The target is a TIGR03618 family F420-dependent PPOX class oxidoreductase from Actinomycetota, possibly a single domain of it.

Target sequence: MSWERIKAMASEPNFAVLSTLMPDGRPQSQLMWIDAEESCLVVNTEVHRRKYRNVVADPRVTVTVFDRTDPYRYVEGRGEVVEIIHGDRARAHIDELSEKYRGKPYDAEIKSTRVMLRIRLDRIVPGNTD

The starting design is a 68-residue minibinder: DEDPQLGAFFAELERMLRRLHTAEEAKAVLADEERKAEVVRRYGEEALAFLELTLYTLIEDLEERARR

Predicted starting complex, target first:
Amino acid sequence: MSWERIKAMASEPNFAVLSTLMPDGRPQSQLMWIDAEESCLVVNTEVHRRKYRNVVADPRVTVTVFDRTDPYRYVEGRGEVVEIIHGDRARAHIDELSEKYRGKPYDAEIKSTRVMLRIRLDRIVPGNTD
Amino acid sequence: DEDPQLGAFFAELERMLRRLHTAEEAKAVLADEERKAEVVRRYGEEALAFLELTLYTLIEDLEERARR
């Protein structure tokens, strides 16, 4: 139920907030495009970003996915980045996300290597999902 | 190691939306490619996508109100 709900929400063009841990332990939160695979959530970022360096140092994350039309409908997932994917697949993935959210391939400047972060959730906290 | 400031983006978005009173005004923001490029530079592509969704929703609401 809870996994299937957050997976379904992440599969639609809903926005997510990814929270990562700074070196001093304080959280950092960023707006993210997201999708899901059978057993994990997936986000895409660049290797020069703080969120990337944060998860390399400490893979613990929180992901909250919000319904794009009702921000009181959301689901929070807690877990870890369990895999970092590089190369052509990660480059194709940012185009896939761009198509999902903006209806076209990614056309912004890419400043460093794009990577996929696979996130396995170990706890899902139901919010107002009704 | 640069990530956009989420709170700053939402504060700017709120200020912008407060000044949009007609569908034509909101459509003008959607058509403003220079402003959209600046949003990407300062806040990232995800923020631009969020702005676009918000403006489409606002345009629908304003057009509906104008028909009533």
């Amino acid at each position: 139920m809870s996994w299937e709900r957050i997976k379904a929400m992440a599969s639609e063009p809903n926005f997510a907030v990814l929270s990562t841990l700074m070196p001093d332990g304080r959280p950092q939160s960023q707006l993210m495009w997201i999708d899901a695979e059978e057993s994990c959530l997936v986000v895409n970022t660049e290797v020069h970003r703080r969120k990337y360096r944060n998860v390399v140092a400490d893979p613990r994350v929180t992901v909250t996915v919000f319904d794009r039309t009702d921000p009181y409908r959301y689901v929070e997932g807690r877990g870890e980045v369990v895999e970092i994917i590089h190369g052509d697949r990660a480059r194709a993935h940012i185009d896939e996300l761009s198509e999902k959210y903006r209806g076209k391939p990614y056309d912004a400047e890419i400043k460093s290597t794009r990577v996929m972060l696979r996130i396995r959730l170990d706890r899902i906290v139901p919010g107002n999902t009704d | 190691d640069e990530d956009p400031q989420l709170g700053a983006f939402f504060a700017e978005l709120e200020r912008m939306l407060r000044r949009l009173h007609t569908a034509e005004e909101a459509k003008a923001v959607l058509a403003d490619e220079e402003r959209k490029a600046e949003v990407v530079r300062r806040y990232g592509e995800e923020a631009l996508a969020f702005l676009e969704l918000t403006l489409y929703t606002l345009i629908e609401d304003l057009e509906e109100r104008a028909r009533r």

The site combines strand residues F15 and Q28 to M32, the adjoining W33, a basic stretch from R49 to R53, and the region from Y101 to A108. The binder meets it mainly with its N-terminal loop and helix 4. All structures and binding outcomes here come from computational prediction, and none is measured.

Following Q5N, the binder is predicted to bind more strongly than the starting design. Neither amide keeps a steady hold on the target from this spot in the N-terminal loop, so the contacts leave the gain unexplained. This mutant becomes the working design.

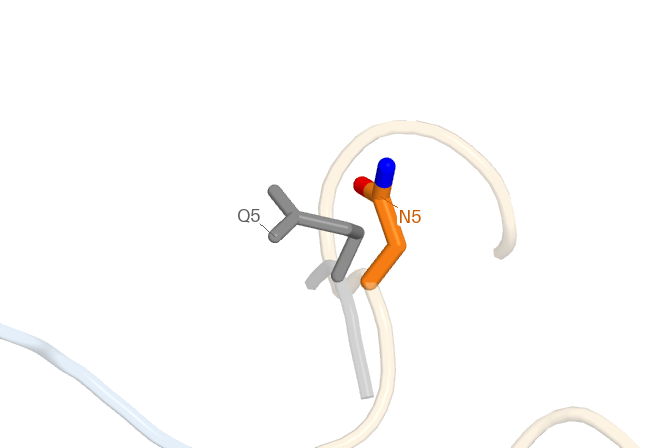
Q5N, with no target residue close enough to draw; in close-ups the old side chain is gray, the new one orange and target residues blue. The close-ups each come from a single predicted structure, whose polar contacts are dashed; the description keeps to bonds found in a majority of the models.

After A47V and L48F in helix 4, the binder is predicted to bind more loosely. V47 only grazes target L31, as alanine did, and F48 lies against target R102, as leucine did. Binder E46, however, loses touch with L31. The added bulk may disturb how the helix sits, though either mutation could be responsible. Both are dropped.

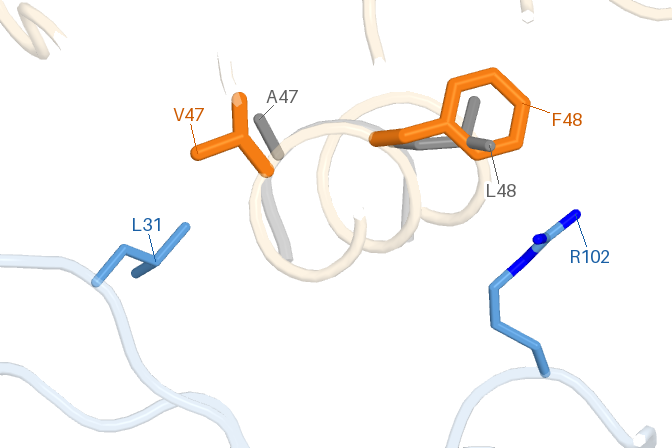
A47V and L48F, with target L31 and R102.

Carrying D1N and E46F, the binder is predicted to fall far short of the working design. Previously D1 rested on target R50 from the tip of the loop, and E46 lay across target L31, M32 and W33 from helix 4. The mutant has no reliable bound structure. Each mutation removes a negative charge near a basic site, and F46 also adds a rigid ring, but their effects cannot be separated. Neither is kept.

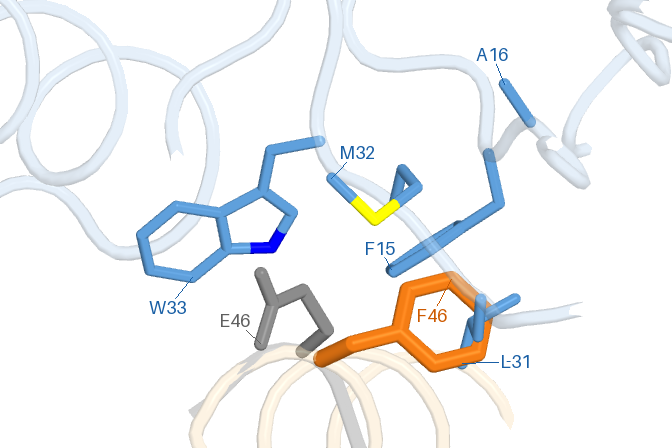
E46F laid onto the earlier design's pose, with target F15, A16, L31, M32 and W33.

My guess from the prediction is that E46N weakens binding greatly. Again no dependable pose emerges, and this time position 46 alone is responsible. Asparagine is polar but shorter and neutral, which suggests that the fit across target L31, M32 and W33 needs glutamate's shape, its charge, or both. E46 stays.

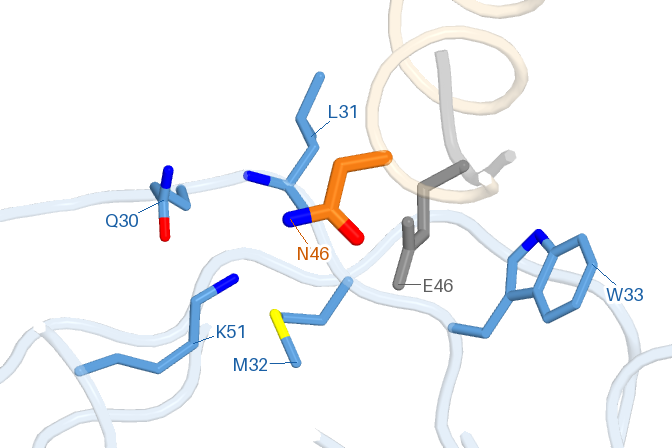
E46N, with target Q30, L31, M32, W33 and K51.

The L53M mutant's predicted affinity rises above that of the working design. Both side chains reach from helix 4 to target F15 and R68. Since the partners are unchanged, the gain may come from fit: an unbranched, flexible methionine can adapt to an aromatic ring and an arginine stem more readily than leucine. M53 is carried forward.

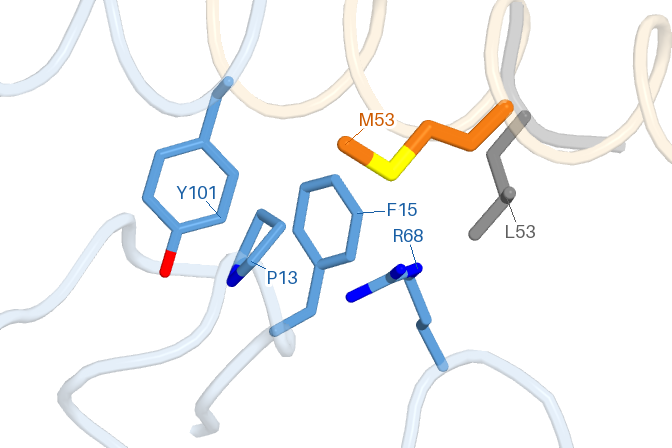
L53M, with target P13, F15, R68 and Y101.

M53Q is expected to leave binding about as it is. Glutamine stays against target F15 but no longer reaches R68, so that contact appears dispensable. Like methionine, it is long and unbranched near the backbone, which supports the idea that shape matters more here than hydrophobicity. The working design keeps M53.

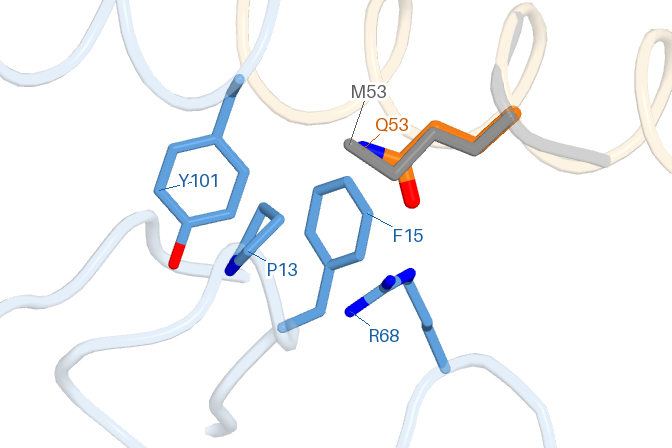
M53Q, with target P13, F15, R68 and Y101.

Following A49Q, predicted binding is far weaker. A49 in helix 4 nestles among target F15, W33 and R102, whereas glutamine meets M32 and W33, and the whole binder shifts. In the new position, binder E45 hydrogen-bonds to target Y106 and pairs with R114, while binder E46 pairs with target R49.

The loop pays for this move. Binder E2 loses its backbone hydrogen bond to target R49, and binder D3 loses both its salt bridge to target K51 and its hydrogen bond to that residue's backbone. I infer that position 49 has little room, and that the new salt bridges cannot make up for the displacement. A49 stays.

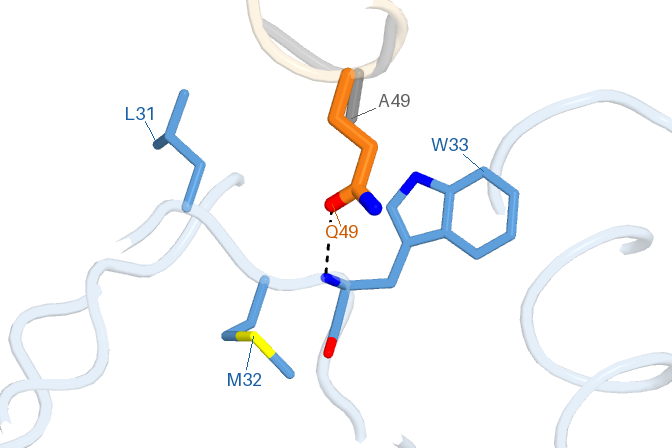
A49Q, with the old binder laid onto the new pose and target L31, M32 and W33 drawn.

After D3T, the binder is expected to bind much more loosely. D3 ties the loop to the target by hydrogen-bonding to Q28 and the backbone of R50 and K51, leaning on Q30, and forming a salt bridge with K51. With threonine, no credible pose is found. A neutral, branched side chain presumably cannot replace a carboxylate that accepts hydrogen bonds and balances a positive charge at once. D3 is retained.

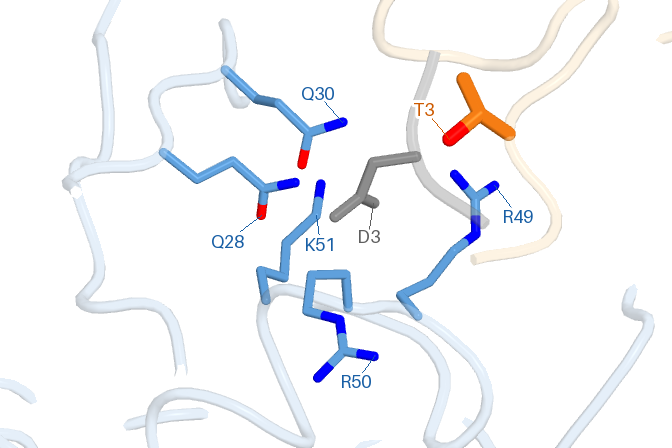
D3T, with target Q28, Q30, R49, R50 and K51.

With E2D and A47E, the binder is predicted to outperform the working design. In the loop, D2 preserves glutamate's backbone hydrogen bond to target R49 and its salt bridge with R53. In helix 4, E47 settles against target L31, which alanine only brushed, and binder E45 gains a hydrogen bond to the backbone of target A108. The longer side chain at 47 may add useful packing, but the gain belongs to the pair. Both are carried forward.

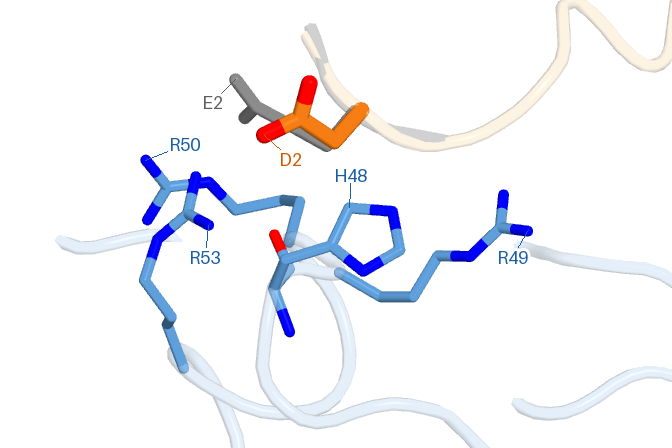
E2D, with target H48, R49, R50 and R53.

My reading of the prediction is that D2N with L6I leaves binding essentially unchanged. N2 gives up the salt bridge with target R53 and keeps the backbone hydrogen bond to R49, while now touching H48 and hydrogen-bonding to its backbone. In helix 1, I6 holds on to target Q30 and L31 but loses S29, and binder D3 no longer leans on target R49. The gains and losses may cancel, or each may be minor. Neither mutation is adopted.

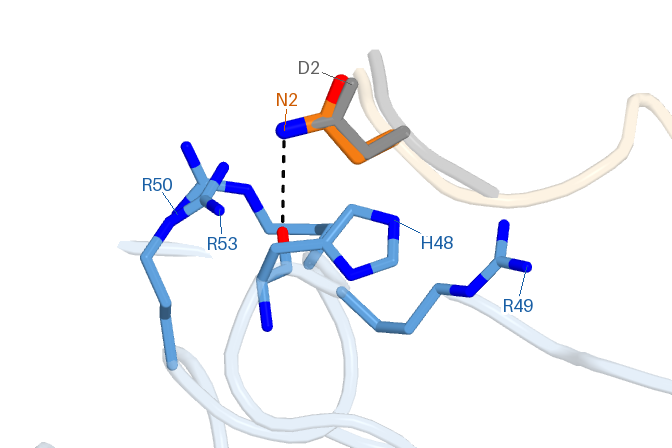
D2N, with target H48, R49, R50 and R53.

The T54S mutant's computed affinity stays about level with the working design. Position 54 is in helix 4, but neither threonine nor serine engages the target consistently, so losing a methyl group plausibly costs little. T54 remains.

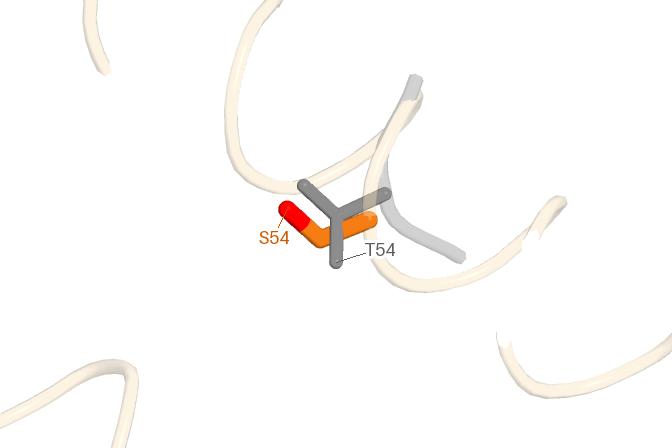
T54S, with no target residue close enough to draw.

P4D with F50D is expected to weaken binding severely. P4 in the loop rests on target Q30 and hydrogen-bonds to it through the backbone, while F50 in helix 4 covers target F15 and L31. The mutant yields no trustworthy complex. Losing proline may loosen the loop, and aspartate is a poor partner for a hydrophobic patch, so either could contribute. Both mutations are discarded.

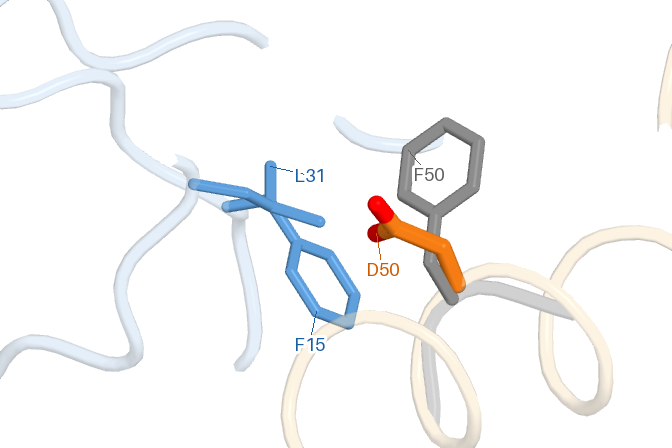
F50D laid onto the earlier design's pose, with target F15 and L31.

Following K27R and V40S, the binder is predicted to bind more strongly. Position 27 in helix 2 has no lasting target contact with either residue, and position 40 in helix 3 only skims target A108 before and after. Elsewhere, binder D1 comes to rest on target R50, while binder E45 loses its hydrogen bond to the A108 backbone. These small shifts offer no clear explanation. Both mutations join the working design.

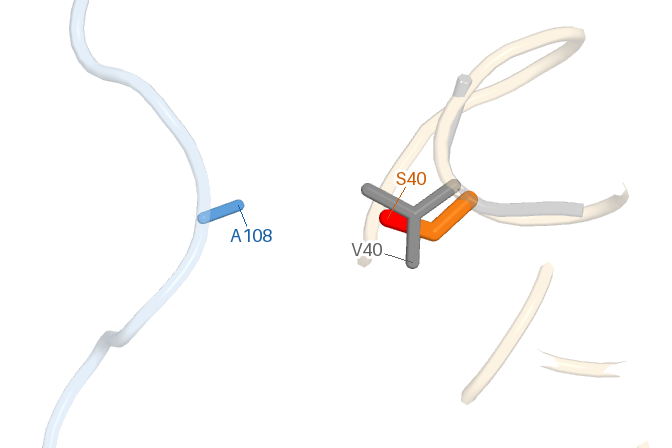
V40S, with target A108.

After E45D, the binder's modelled hold on the target is looser. E45 in helix 4 lies against target W33, Y106 and A108 and forms a salt bridge with R102, despite the like charge of D107 nearby. Aspartate keeps the bridge, the W33 and Y106 contacts and the closeness to D107, but it rests against R102 and no longer reaches A108. Charge alone therefore seems insufficient, and the extra methylene probably helps place it. E45 stays.

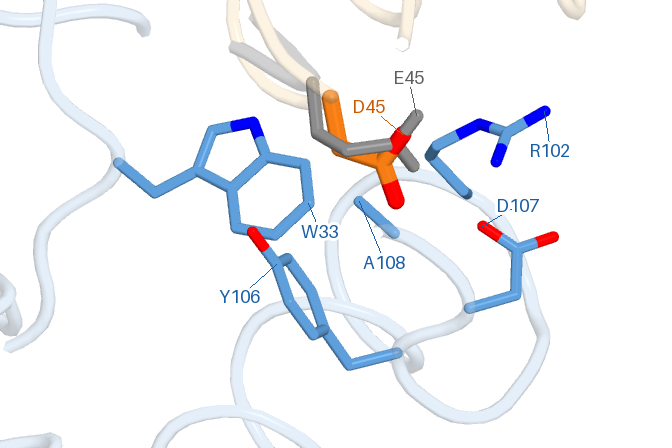
E45D, with target W33, R102, Y106, D107 and A108.

Bearing D2E and A49P, the binder falls well below the working design in predicted binding. D2 lay against target H48 and R49 and paired with R53, whereas E2 only brushes that region. P49 keeps target W33 but trades F15 and R102 for Y101. Binder P4 and L6 both lose their packing against target Q30, with L6 meeting L31 instead, and binder K36 moves away from the like-charged target R102.

Proline lacks the backbone NH that a helix uses for hydrogen bonding, and earlier working designs tolerated E2. That makes A49P my suspect, although it is not tested alone. Neither mutation is kept.

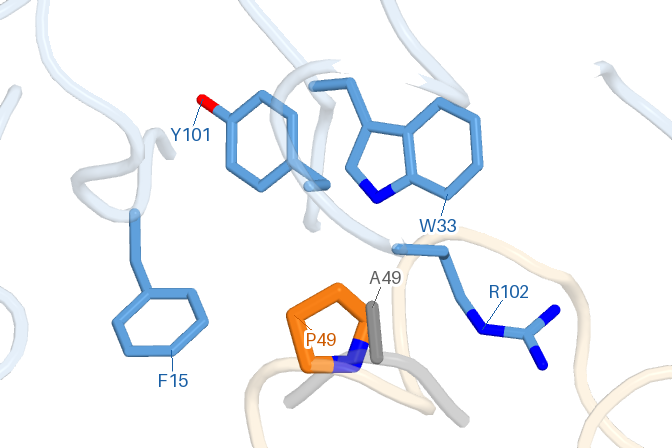
A49P, with target F15, W33, Y101 and R102.

Going by the prediction, I expect P4V with E46L to weaken binding sharply. The mutations replace the loop residue that sits on target Q30 and the helix 4 residue that spans L31, M32 and W33, and no convincing pose remains. P4V clouds the attribution, but every replacement tried for E46 is neutral and accompanies this same result. A hydrophobic side chain does not appear to be enough there. P4 and E46 stay.

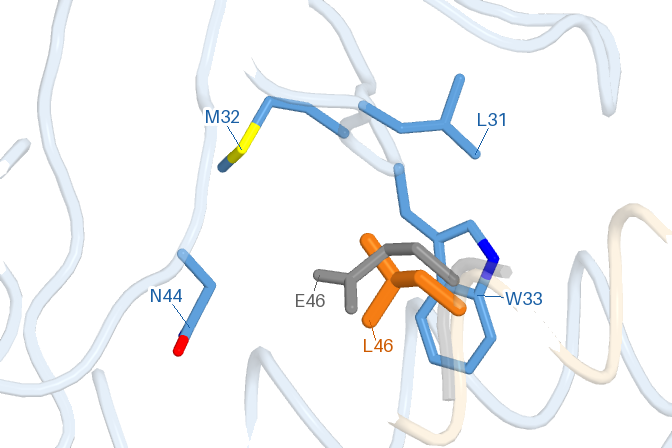
E46L, with target L31, M32, W33 and N44.

The E45Y mutant's predicted affinity sinks below that of the working design. Tyrosine lies against target W33, R102, Y106 and A108 and hydrogen-bonds to R102 and D107, but the salt bridge is gone. Binder E46 also loses target L31, and binder L48 loses R102. The ring may nudge helix 4 out of place, with its hydrogen bonds only partly compensating. The mutation is dropped.

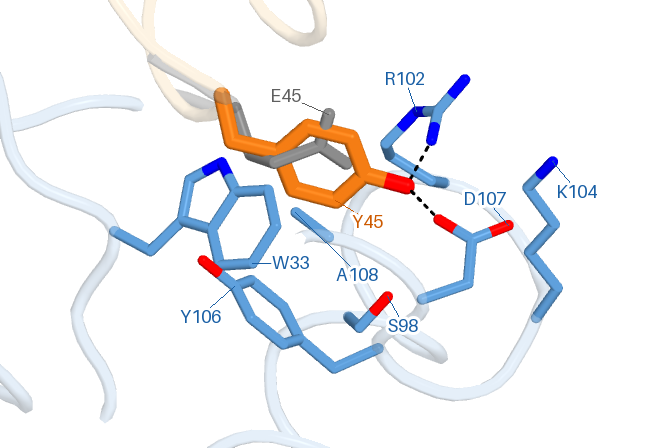
E45Y, with target W33, S98, R102, K104, Y106, D107 and A108.

D2A is expected to leave binding much as it is. Alanine gives up the contact with target H48 and the salt bridge with R53, yet still touches R49 and hydrogen-bonds to it through the backbone. Together with the N2 mutant, this suggests that the charge at position 2 adds little. The working design keeps D2.

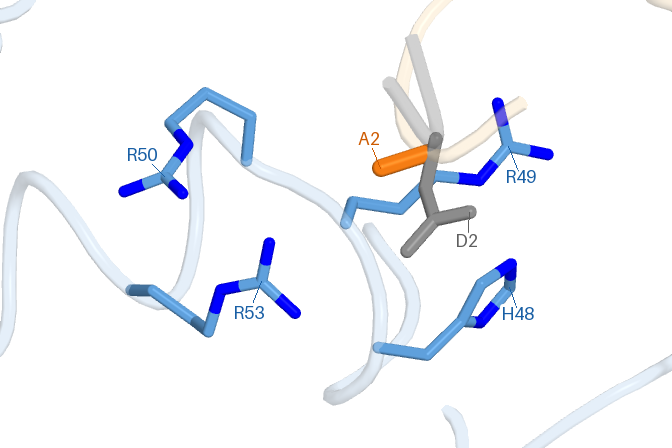
D2A, with target H48, R49, R50 and R53.

Following E45F, the binder is predicted to bind far more weakly. Phenylalanine touches target W33, R102, Y106, D107 and A108, but offers neither glutamate's salt bridge nor tyrosine's hydrogen bonds. A nonpolar ring beside charged R102 and D107 probably leaves them poorly satisfied, which would explain why the loss is larger than with aspartate or tyrosine. E45 is retained.

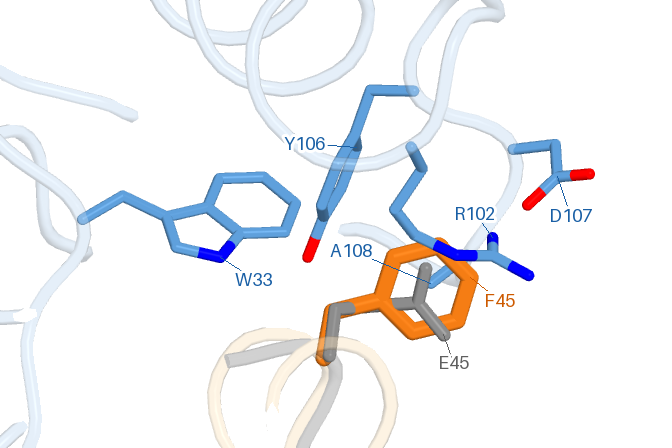
E45F, with target W33, R102, Y106, D107 and A108.

The best design overall carries E2D, Q5N, K27R, V40S, A47E and L53M. It is predicted to bind far better than the starting design, and its modelled interface is confident.

Final sequence: DDDPNLGAFFAELERMLRRLHTAEEARAVLADEERKAEVSRRYGEEELAFLEMTLYTLIEDLEERARR

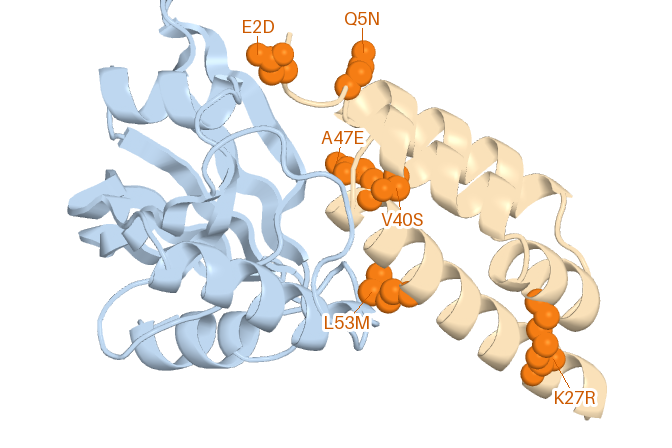
The whole final complex, with the target pale blue, the binder pale orange and the side chains that differ from the start as orange spheres.

For this target, the predictions favor an acidic loop and a closely fitted helix 4. In the loop, binder position 3 calls for aspartate, to engage target Q28, the R50 and K51 backbone, and the charge of K51. Position 2 is forgiving and accepts alanine. In helix 4, they favor glutamate at 45 beside target R102, glutamate at 46 across L31, M32 and W33, and a small, helix-compatible alanine at 49 among F15, W33 and R102. Position 53 suits a long, flexible methionine or glutamine against target F15.

Binder P4 on target Q30, L48 on R102 and F50 on F15, L31 and F66 look worth preserving, as does E47 on L31, though each is changed only alongside another mutation. Binder E52 also pairs with target R102 but is untested. The predictions argue against removing the carboxylate at 3 or 46, shortening E45 or replacing it with a ring, and putting a larger side chain or proline at 49.